# Nanobody swaps against an Algibacter DUF3857 domain-containing protein

Target, the DUF3857 domain-containing protein from Algibacter: MKLTSLLLTLCFSLTVFAQDYHFGKVSKEELQEKFNPLDSSASATYLYKYRKSFYEYVEPSGFRLVTEVHERIKIYNQEGFDYATKTNRLSTSGGSDEEIRNLKAYTYHLVNGKVEETKLSKDGIFKTELSKYTNEYKFTMPDIKPGCIVEYKYRVNSPIYI

Starting nanobody, numbered sequentially along the chain: QVQLQESGGGLVMTGGSLRLSCAVSGRTYNVIHIAWFRQAPGKEREFVSGMNWPFGKTYSADSVKDRFTISRDKTKNTVYLQMNSLKPEDTAVYYCAASFSAGTKYRYDPSFYYYWGQGTQVTVSS

Computed backbone of the complex, before any changes:
Amino acid sequence: MKLTSLLLTLCFSLTVFAQDYHFGKVSKEELQEKFNPLDSSASATYLYKYRKSFYEYVEPSGFRLVTEVHERIKIYNQEGFDYATKTNRLSTSGGSDEEIRNLKAYTYHLVNGKVEETKLSKDGIFKTELSKYTNEYKFTMPDIKPGCIVEYKYRVNSPIYI
Amino acid sequence: QVQLQESGGGLVMTGGSLRLSCAVSGRTYNVIHIAWFRQAPGKEREFVSGMNWPFGKTYSADSVKDRFTISRDKTKNTVYLQMNSLKPEDTAVYYCAASFSAGTKYRYDPSFYYYWGQGTQVTVSS
């Protein structure tokens, strides 16, 4: 009986440590953190980093590969500001291009004890042709400050070739 | 990660012209805004003219927009401020500043910029 109680407590504790990171649900506690407790010299920390790929059928073109990305990053100081820029290289091939869709991105601050947010808009999105076969899709988060959190999600749609 | 160095300041007569330069070095790929600010003795630092660096779009304070022009040379990572029809009230230390932040809401605010040069003096005499 005592051993079974201990095992149930351990199992319950393990399930409690599995956290869901809902997009946009940034807490005061995440914003109040002054340093990474696992690495106090870190200029930035990924609070959440998610990537999942799957196939999707789309009429009339058929199957495509979809990659979903969701990242939440704490930026502690000015040396971490490079983490507020995300660059994707997208392939192009004879009218069948990789593309980014459904980009949502916010910068969060703690202002007078309240969570404030700033939405990414078109003035932070830069699309550049790098070559005949490669486009660059770059976005830079707005209103970056020491202690802010940046969070973004998007999909990459990749055509399937023979 | 970004260093800014101003040059081109000096003494000029009322109605004269100067061209300021701001050399930008380091991690320039992440720069979104470069702007000129100025600070006269006893006054707060004020916005003069700026640029969305990747797009090349410019924006200026109303007080100078007819006299000052901001431009760039991307091959040299250099931003210029052409100042024409100078007045004694233009006398100040001029600073170049850079921001990695996107957006247009706060670009006139010095706190939006985390990388600053040391400044160059402009003096306009009567």
């Amino acid at each position: 009986m005592k051993l079974t109680s201990l095992l149930l407590t351990l199992c319950f504790s393990l399930t409690v440590f599995a956290q869901d990171y809902h997009f946009g649900k940034v807490s005061k506690e995440e914003l109040q953190e002054k340093f990474n407790p696992l690495d106090s010299s870190a200029s930035a920390t990924y609070l959440y980093k998610y990537r999942k790929s799957f196939y999707e059928y789309v009429e009339p073109s058929g199957f495509r590969l979809v990659t979903e990305v969701h990242e939440r990053i704490k930026i502690y100081n000015q040396e971490g500001f490079d983490y507020a820029t995300k660059t994707n290289r997208l392939s192009t091939s004879g009218g069948s291009d990789e593309e980014i869709r459904n980009l949502k991105a916010y910068t969060y601050h703690l202002v007078n004890g309240k969570v404030e947010e700033t939405k990414l808009s078109k003035d932070g999105i830069f699309k550049t042709e790098l070559s005949k076969y490669t486009n660059e899709y770059k976005f830079t988060m707005p209103d970056i400050k020491p202690g802010c959190i940046v969070e973004y999600k998007y999909r990459v749609n990749s055509p399937i070739y023979i | 990660q970004v260093q800014l160095q101003e040059s081109g300041g000096g003494l000029v007569m009322t109605g004269g012209s100067l061209r300021l330069s701001c050399a930008v070095s380091g991690r320039t790929y992440n720069v979104i805004h470069i702007a000129w600010f100025r600070q006269a003795p006893g006054k707060e630092r004020e916005f003069v003219s700026g640029m969305n660096w990747p797009f090349g779009k410019t924006y200026s304070a109303d007080s100078v927009k007819d006299r000052f022009t901001i431009s760039r040379d991307k091959t040299k990572n250099t931003v210029y401020l052409q100042m024409n029809s100078l007045k004694p009230e233009d006398t100040a230390v001029y600073y170049c500043a850079a921001s990695f932040s996107a957006g247009t809401k706060y670009r006139y605010d010095p706190s939006f910029y985390y990388y600053w040069g040391q400044g160059t003096q402009v003096t306009v005499s009567s």

All structures and binding outcomes here were computationally predicted, and none was measured.

## CDR3 near target Gln78, Thr140 and Asp143

The first mutant, Y115Q, replaced a CDR3 tyrosine that rested against target Gln78. Applied to the starting design, the initial incumbent, it was predicted to strongly disfavor binding. No reliable pose emerged, perhaps because a flexible glutamine could not supply the ring's broad packing surface.

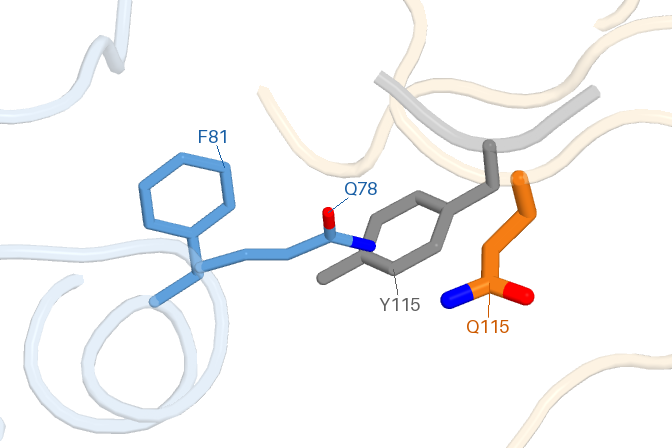
Y115Q beside target Gln78 and Phe81, with the old side chain gray, the new one orange and the target's residues blue. The close-ups each come from a single predicted structure, whose polar contacts are dashed; some don't hold up in repeat predictions, and the text doesn't count them.

S101R changed a serine that touched target Asp143 and hydrogen-bonded to the backbone of target Ile144. Predicted binding by this mutant trailed far behind the incumbent's. The complex could not be modelled with confidence. Despite the acid nearby, arginine was probably too long for a site so close to the target's main chain.

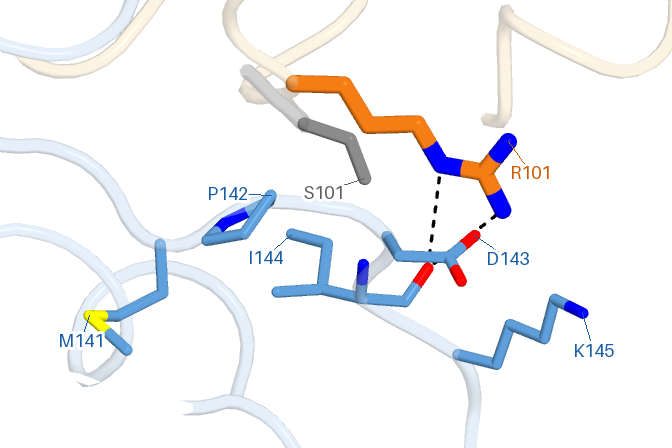
S101R with target Met141, Pro142, Asp143, Ile144 and Lys145.

Y106A removed a ring that lay on target Asp143. The swap left the computed stability of the complex about unchanged. Alanine only grazed Asp143, while binder Phe112 settled against it and target Lys145, possibly compensating. The starting design remained the incumbent.

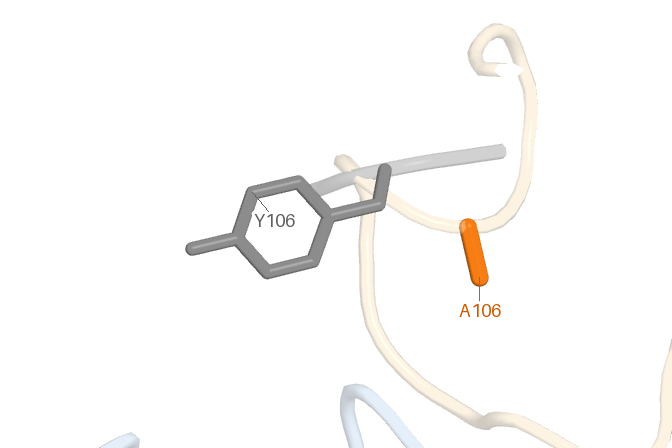
Y106A, with the old binder laid onto the new pose and no target residue close enough to draw.

A102E altered an alanine that packed against target Thr140 and shared a main-chain hydrogen bond with target Met141. Predicted affinity was sharply reduced, and no dependable pose remained. Backbone pairing holds two chains close, which likely left little room for a charged glutamate.

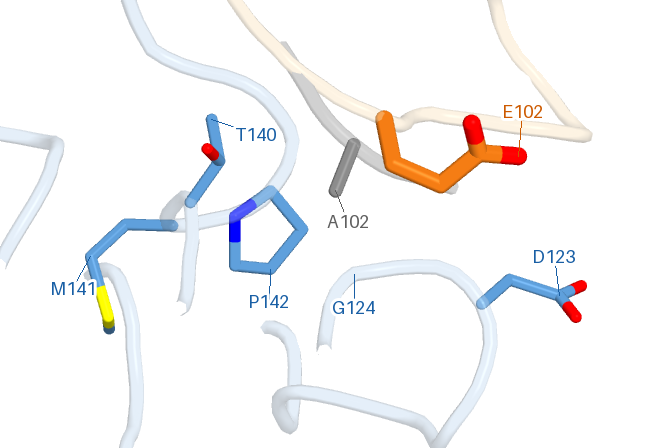
A102E with target Asp123, Gly124, Thr140, Met141 and Pro142.

## CDR1 near target Phe126 and Asp82

I32V trimmed one carbon from a CDR1 isoleucine that contacted target Phe126 and Thr140. Incorporating it was predicted to boost affinity, and this mutant became the incumbent. Valine kept only the Thr140 contact, which binder Ala102 lost, and binder Tyr29 gained packing on target Glu136. The smaller side chain may have let the loops seat more comfortably.

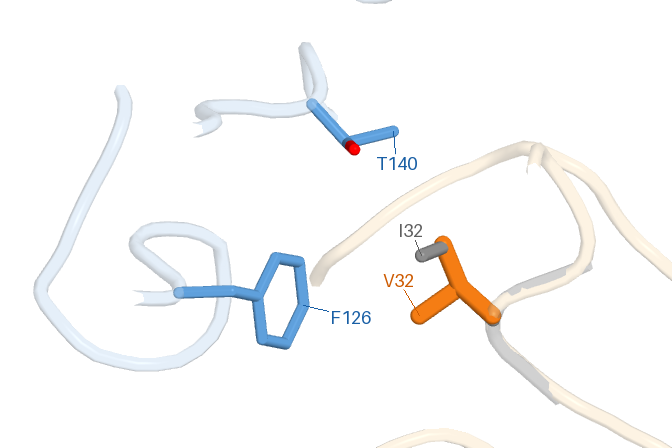
I32V with target Phe126 and Thr140.

R27K exchanged the arginine that formed a salt bridge with target Asp82. The computed call was no real difference, so the incumbent stayed. Lysine preserved the bridge, as might be expected of another long cation, while binder Asn30 moved its hydrogen bond from target Asp82 to Thr85.

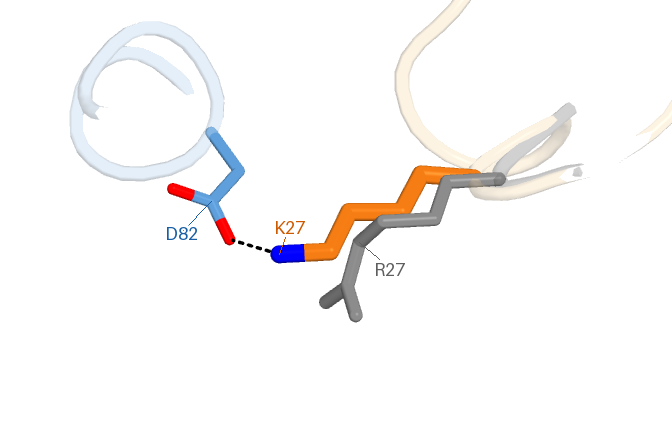
R27K with target Asp82.

## CDR3 against target Phe81

Y114D replaced a tyrosine that spread across target Gln78, Phe81, Lys145 and Pro146, with a backbone hydrogen bond to Gln78. Applied to the incumbent, it heavily disfavored binding in the prediction. Aspartate retained the hydrogen bond but packed only on Phe81. It was probably too short, and its charge ill suited to the neighborhood of target Glu79 and Asp82.

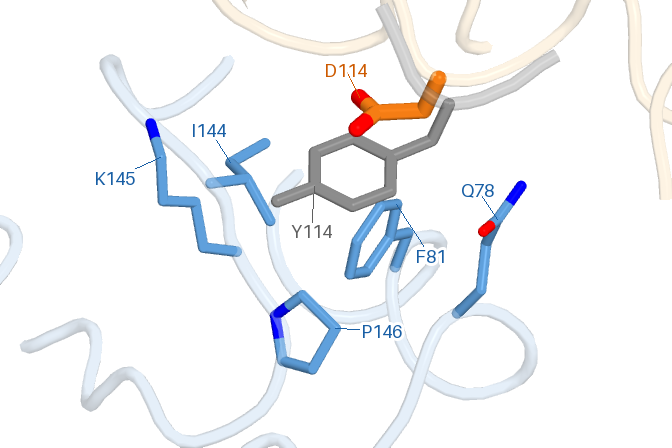
Y114D with target Gln78, Phe81, Ile144, Lys145 and Pro146.

## Around target Thr140, Asp143 and Asp82

V32F put a ring where the incumbent's valine touched target Thr140. This mutant's modelled binding trailed the incumbent's. Phenylalanine reached target Gly124 as well as Thr140, but the extra contact brought no benefit. Together with the isoleucine result, this suggested a site that preferred less bulk.

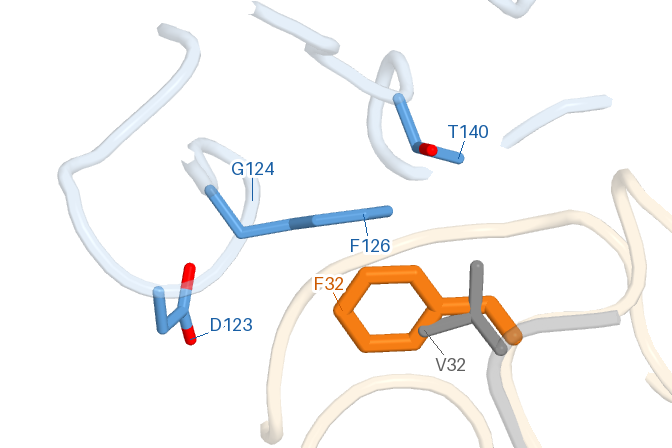
V32F with target Asp123, Gly124, Phe126 and Thr140.

F112V changed a CDR3 phenylalanine that had no consistent target contact in the incumbent. The swap was computed to destabilize the complex. Valine just brushed target Asp143, while binder Tyr29 lost its hydrogen bond to target Thr87 and its packing on Glu136. The ring may have supported the binder's loop shape, an effect that would carry to distant contacts.

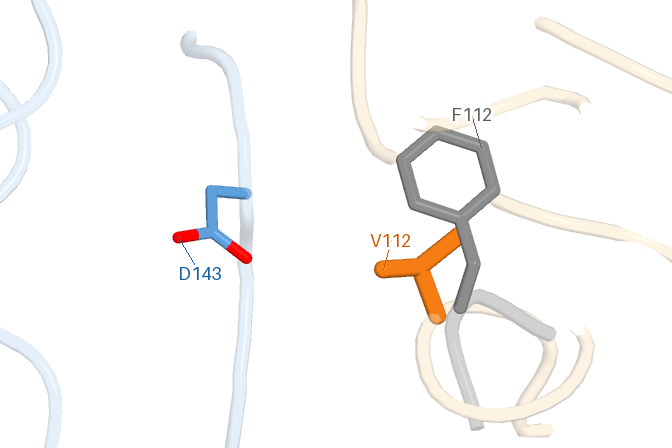
F112V with target Asp143.

R27T shortened the arginine that was packed and ion-paired with target Asp82. Expected affinity was essentially unchanged, and the swap was not kept. Threonine made a hydrogen bond to Asp82 instead. With arginine, lysine and threonine all comparable, the salt bridge appeared dispensable.

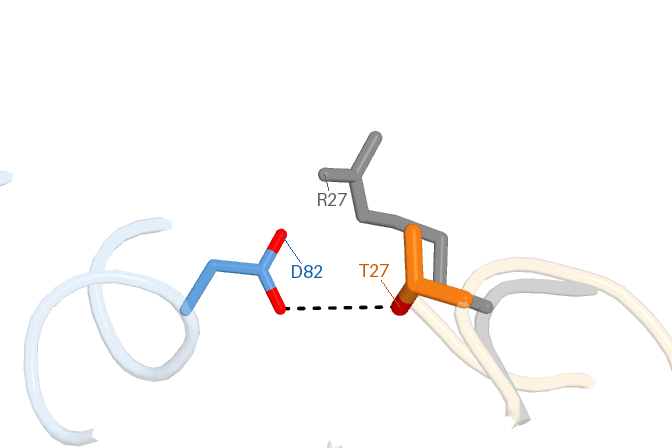
R27T with target Asp82.

## Loops facing target Asp123 and Phe126

G103E added a side chain to a CDR3 glycine that only skimmed target Asp123. Incorporating it was predicted to cut affinity severely. No credible pose was found. Glutamate would have brought negative charge near target Asp123 and Asp143, and the loop may also have needed glycine's flexibility.

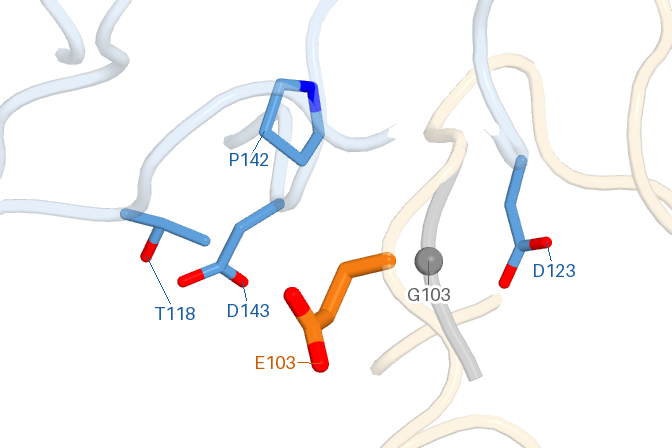
G103E with target Thr118, Asp123, Pro142 and Asp143.

P54I replaced a CDR2 proline that sat against target Phe126. The predicted call was worse than the incumbent. Isoleucine still met Phe126, though binder Ser101 lost its packing on target Asp143. The local contacts did not explain the decline, but proline's rigidity may have helped shape CDR2.

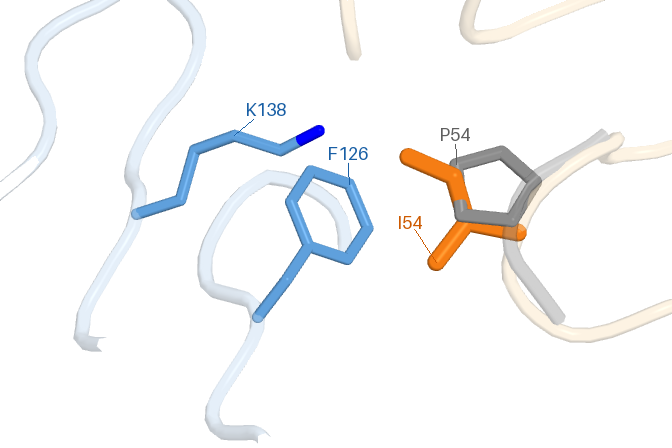
P54I with target Phe126 and Lys138.

## The target helix from Gln78 to Asp82

Y114R revisited the tyrosine lying over target Gln78, Phe81, Lys145 and Pro146. Applied to the incumbent, it was predicted to favor binding, and I32V/Y114R took over as incumbent. Arginine hydrogen-bonded to the backbone of Gln78 and packed along target Gln78, Glu79 and Phe81. The pose shifted: binder Tyr29, Asn30 and Phe100 gained hydrogen bonds to target Thr128, Lys138 and Thr140, respectively, while binder Arg27 lost its salt bridge. A long cation plausibly suited this acidic helix where a short anion had not, though the rearrangement may also have contributed.

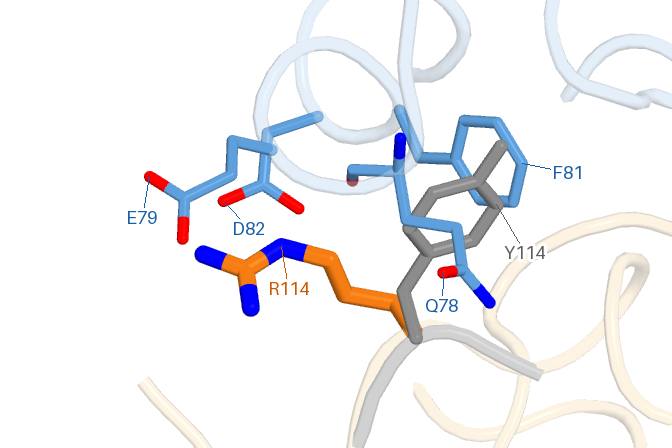
Y114R with target Gln78, Glu79, Phe81 and Asp82, the old binder laid onto the new pose.

## CDR2 at target Phe126

F55A removed a ring that leaned on target Asp123 and Phe126. Predicted binding by the mutant resembled that of the incumbent, which was retained. Alanine made no lasting target contact, suggesting that the ring's packing had added little.

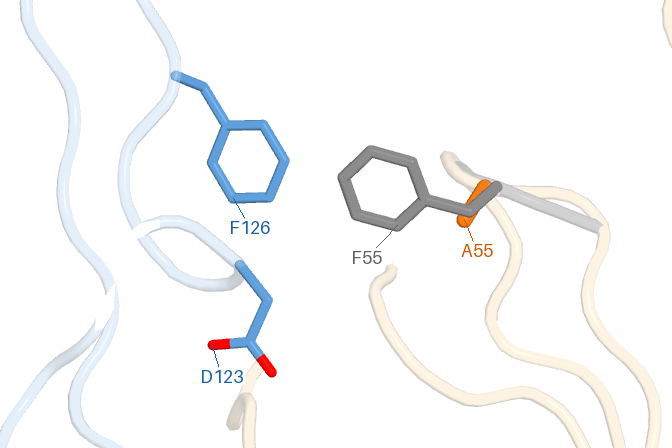
F55A with target Asp123 and Phe126.

## CDR3 along the target loop from Met141 to Pro146

F112K replaced the phenylalanine that, in the shifted pose, packed on target Asp143. The swap greatly destabilized the modelled complex, leaving no trustworthy pose. Any attraction to Asp143 apparently could not make up for the ring, and target Lys145 may have repelled the lysine. As with valine, lost aromatic support for the loop was a plausible cause.

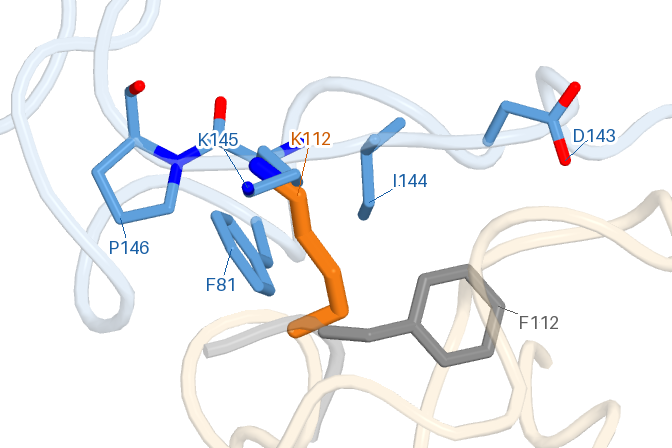
F112K with target Phe81, Asp143, Ile144, Lys145 and Pro146, the mutant laid onto the earlier design's pose.

S101D changed the serine that now hydrogen-bonded to the backbones of target Met141, Asp143 and Ile144 and packed on Ile144. Computed affinity fell steeply, and the binder could not be placed with confidence. Since arginine had also fared badly, the site probably required a small, neutral side chain able to donate a hydrogen bond.

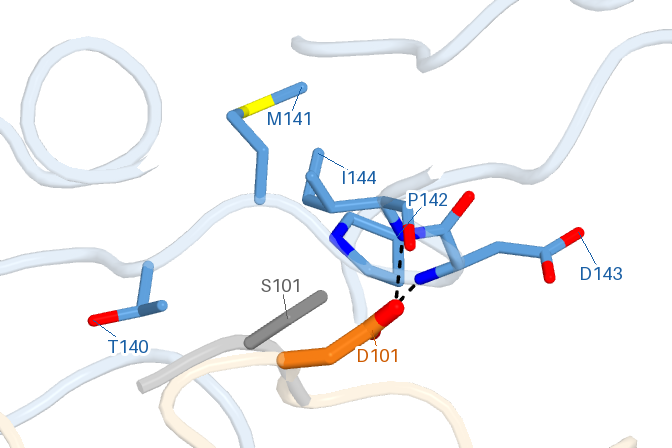
S101D with target Thr140, Met141, Pro142, Asp143 and Ile144.

## What the target wants

The best design was I32V/Y114R, with a confidently modelled interface and predicted binding far better than the start's.

Final sequence: QVQLQESGGGLVMTGGSLRLSCAVSGRTYNVVHIAWFRQAPGKEREFVSGMNWPFGKTYSADSVKDRFTISRDKTKNTVYLQMNSLKPEDTAVYYCAASFSAGTKYRYDPSFYRYWGQGTQVTVSS

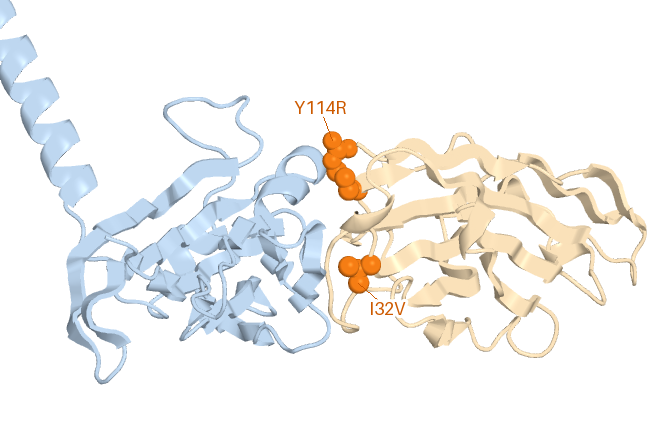
The final complex, with the target pale blue, the binder pale orange and the side chains that differ from the start as orange spheres.

The predictions favored a close fit of CDR3 along the target from Thr140 to Pro146, held largely by backbone hydrogen bonds. That fit called for small, uncharged binder residues at Ser101, Ala102 and Gly103, with an aromatic ring at Phe112. At the target's acidic helix, the predictions preferred the long, positive Arg114, and Tyr115 outperformed glutamine in the starting pose. Near target Phe126, they favored the compact Val32 and rigid Pro54. Binder Tyr29 and Asn30 hydrogen-bonded to target Lys138, and Lys105 and Asp109 formed salt bridges with target Glu116 and Lys145, but these positions were never varied.

Binder positions 27, 55 and 106 tolerated the swaps tried. The changes to avoid, by these predictions, were charged side chains at 101 to 103, an acid at 114, extra bulk at 32, and loss of the rings at 54, 112 or 115.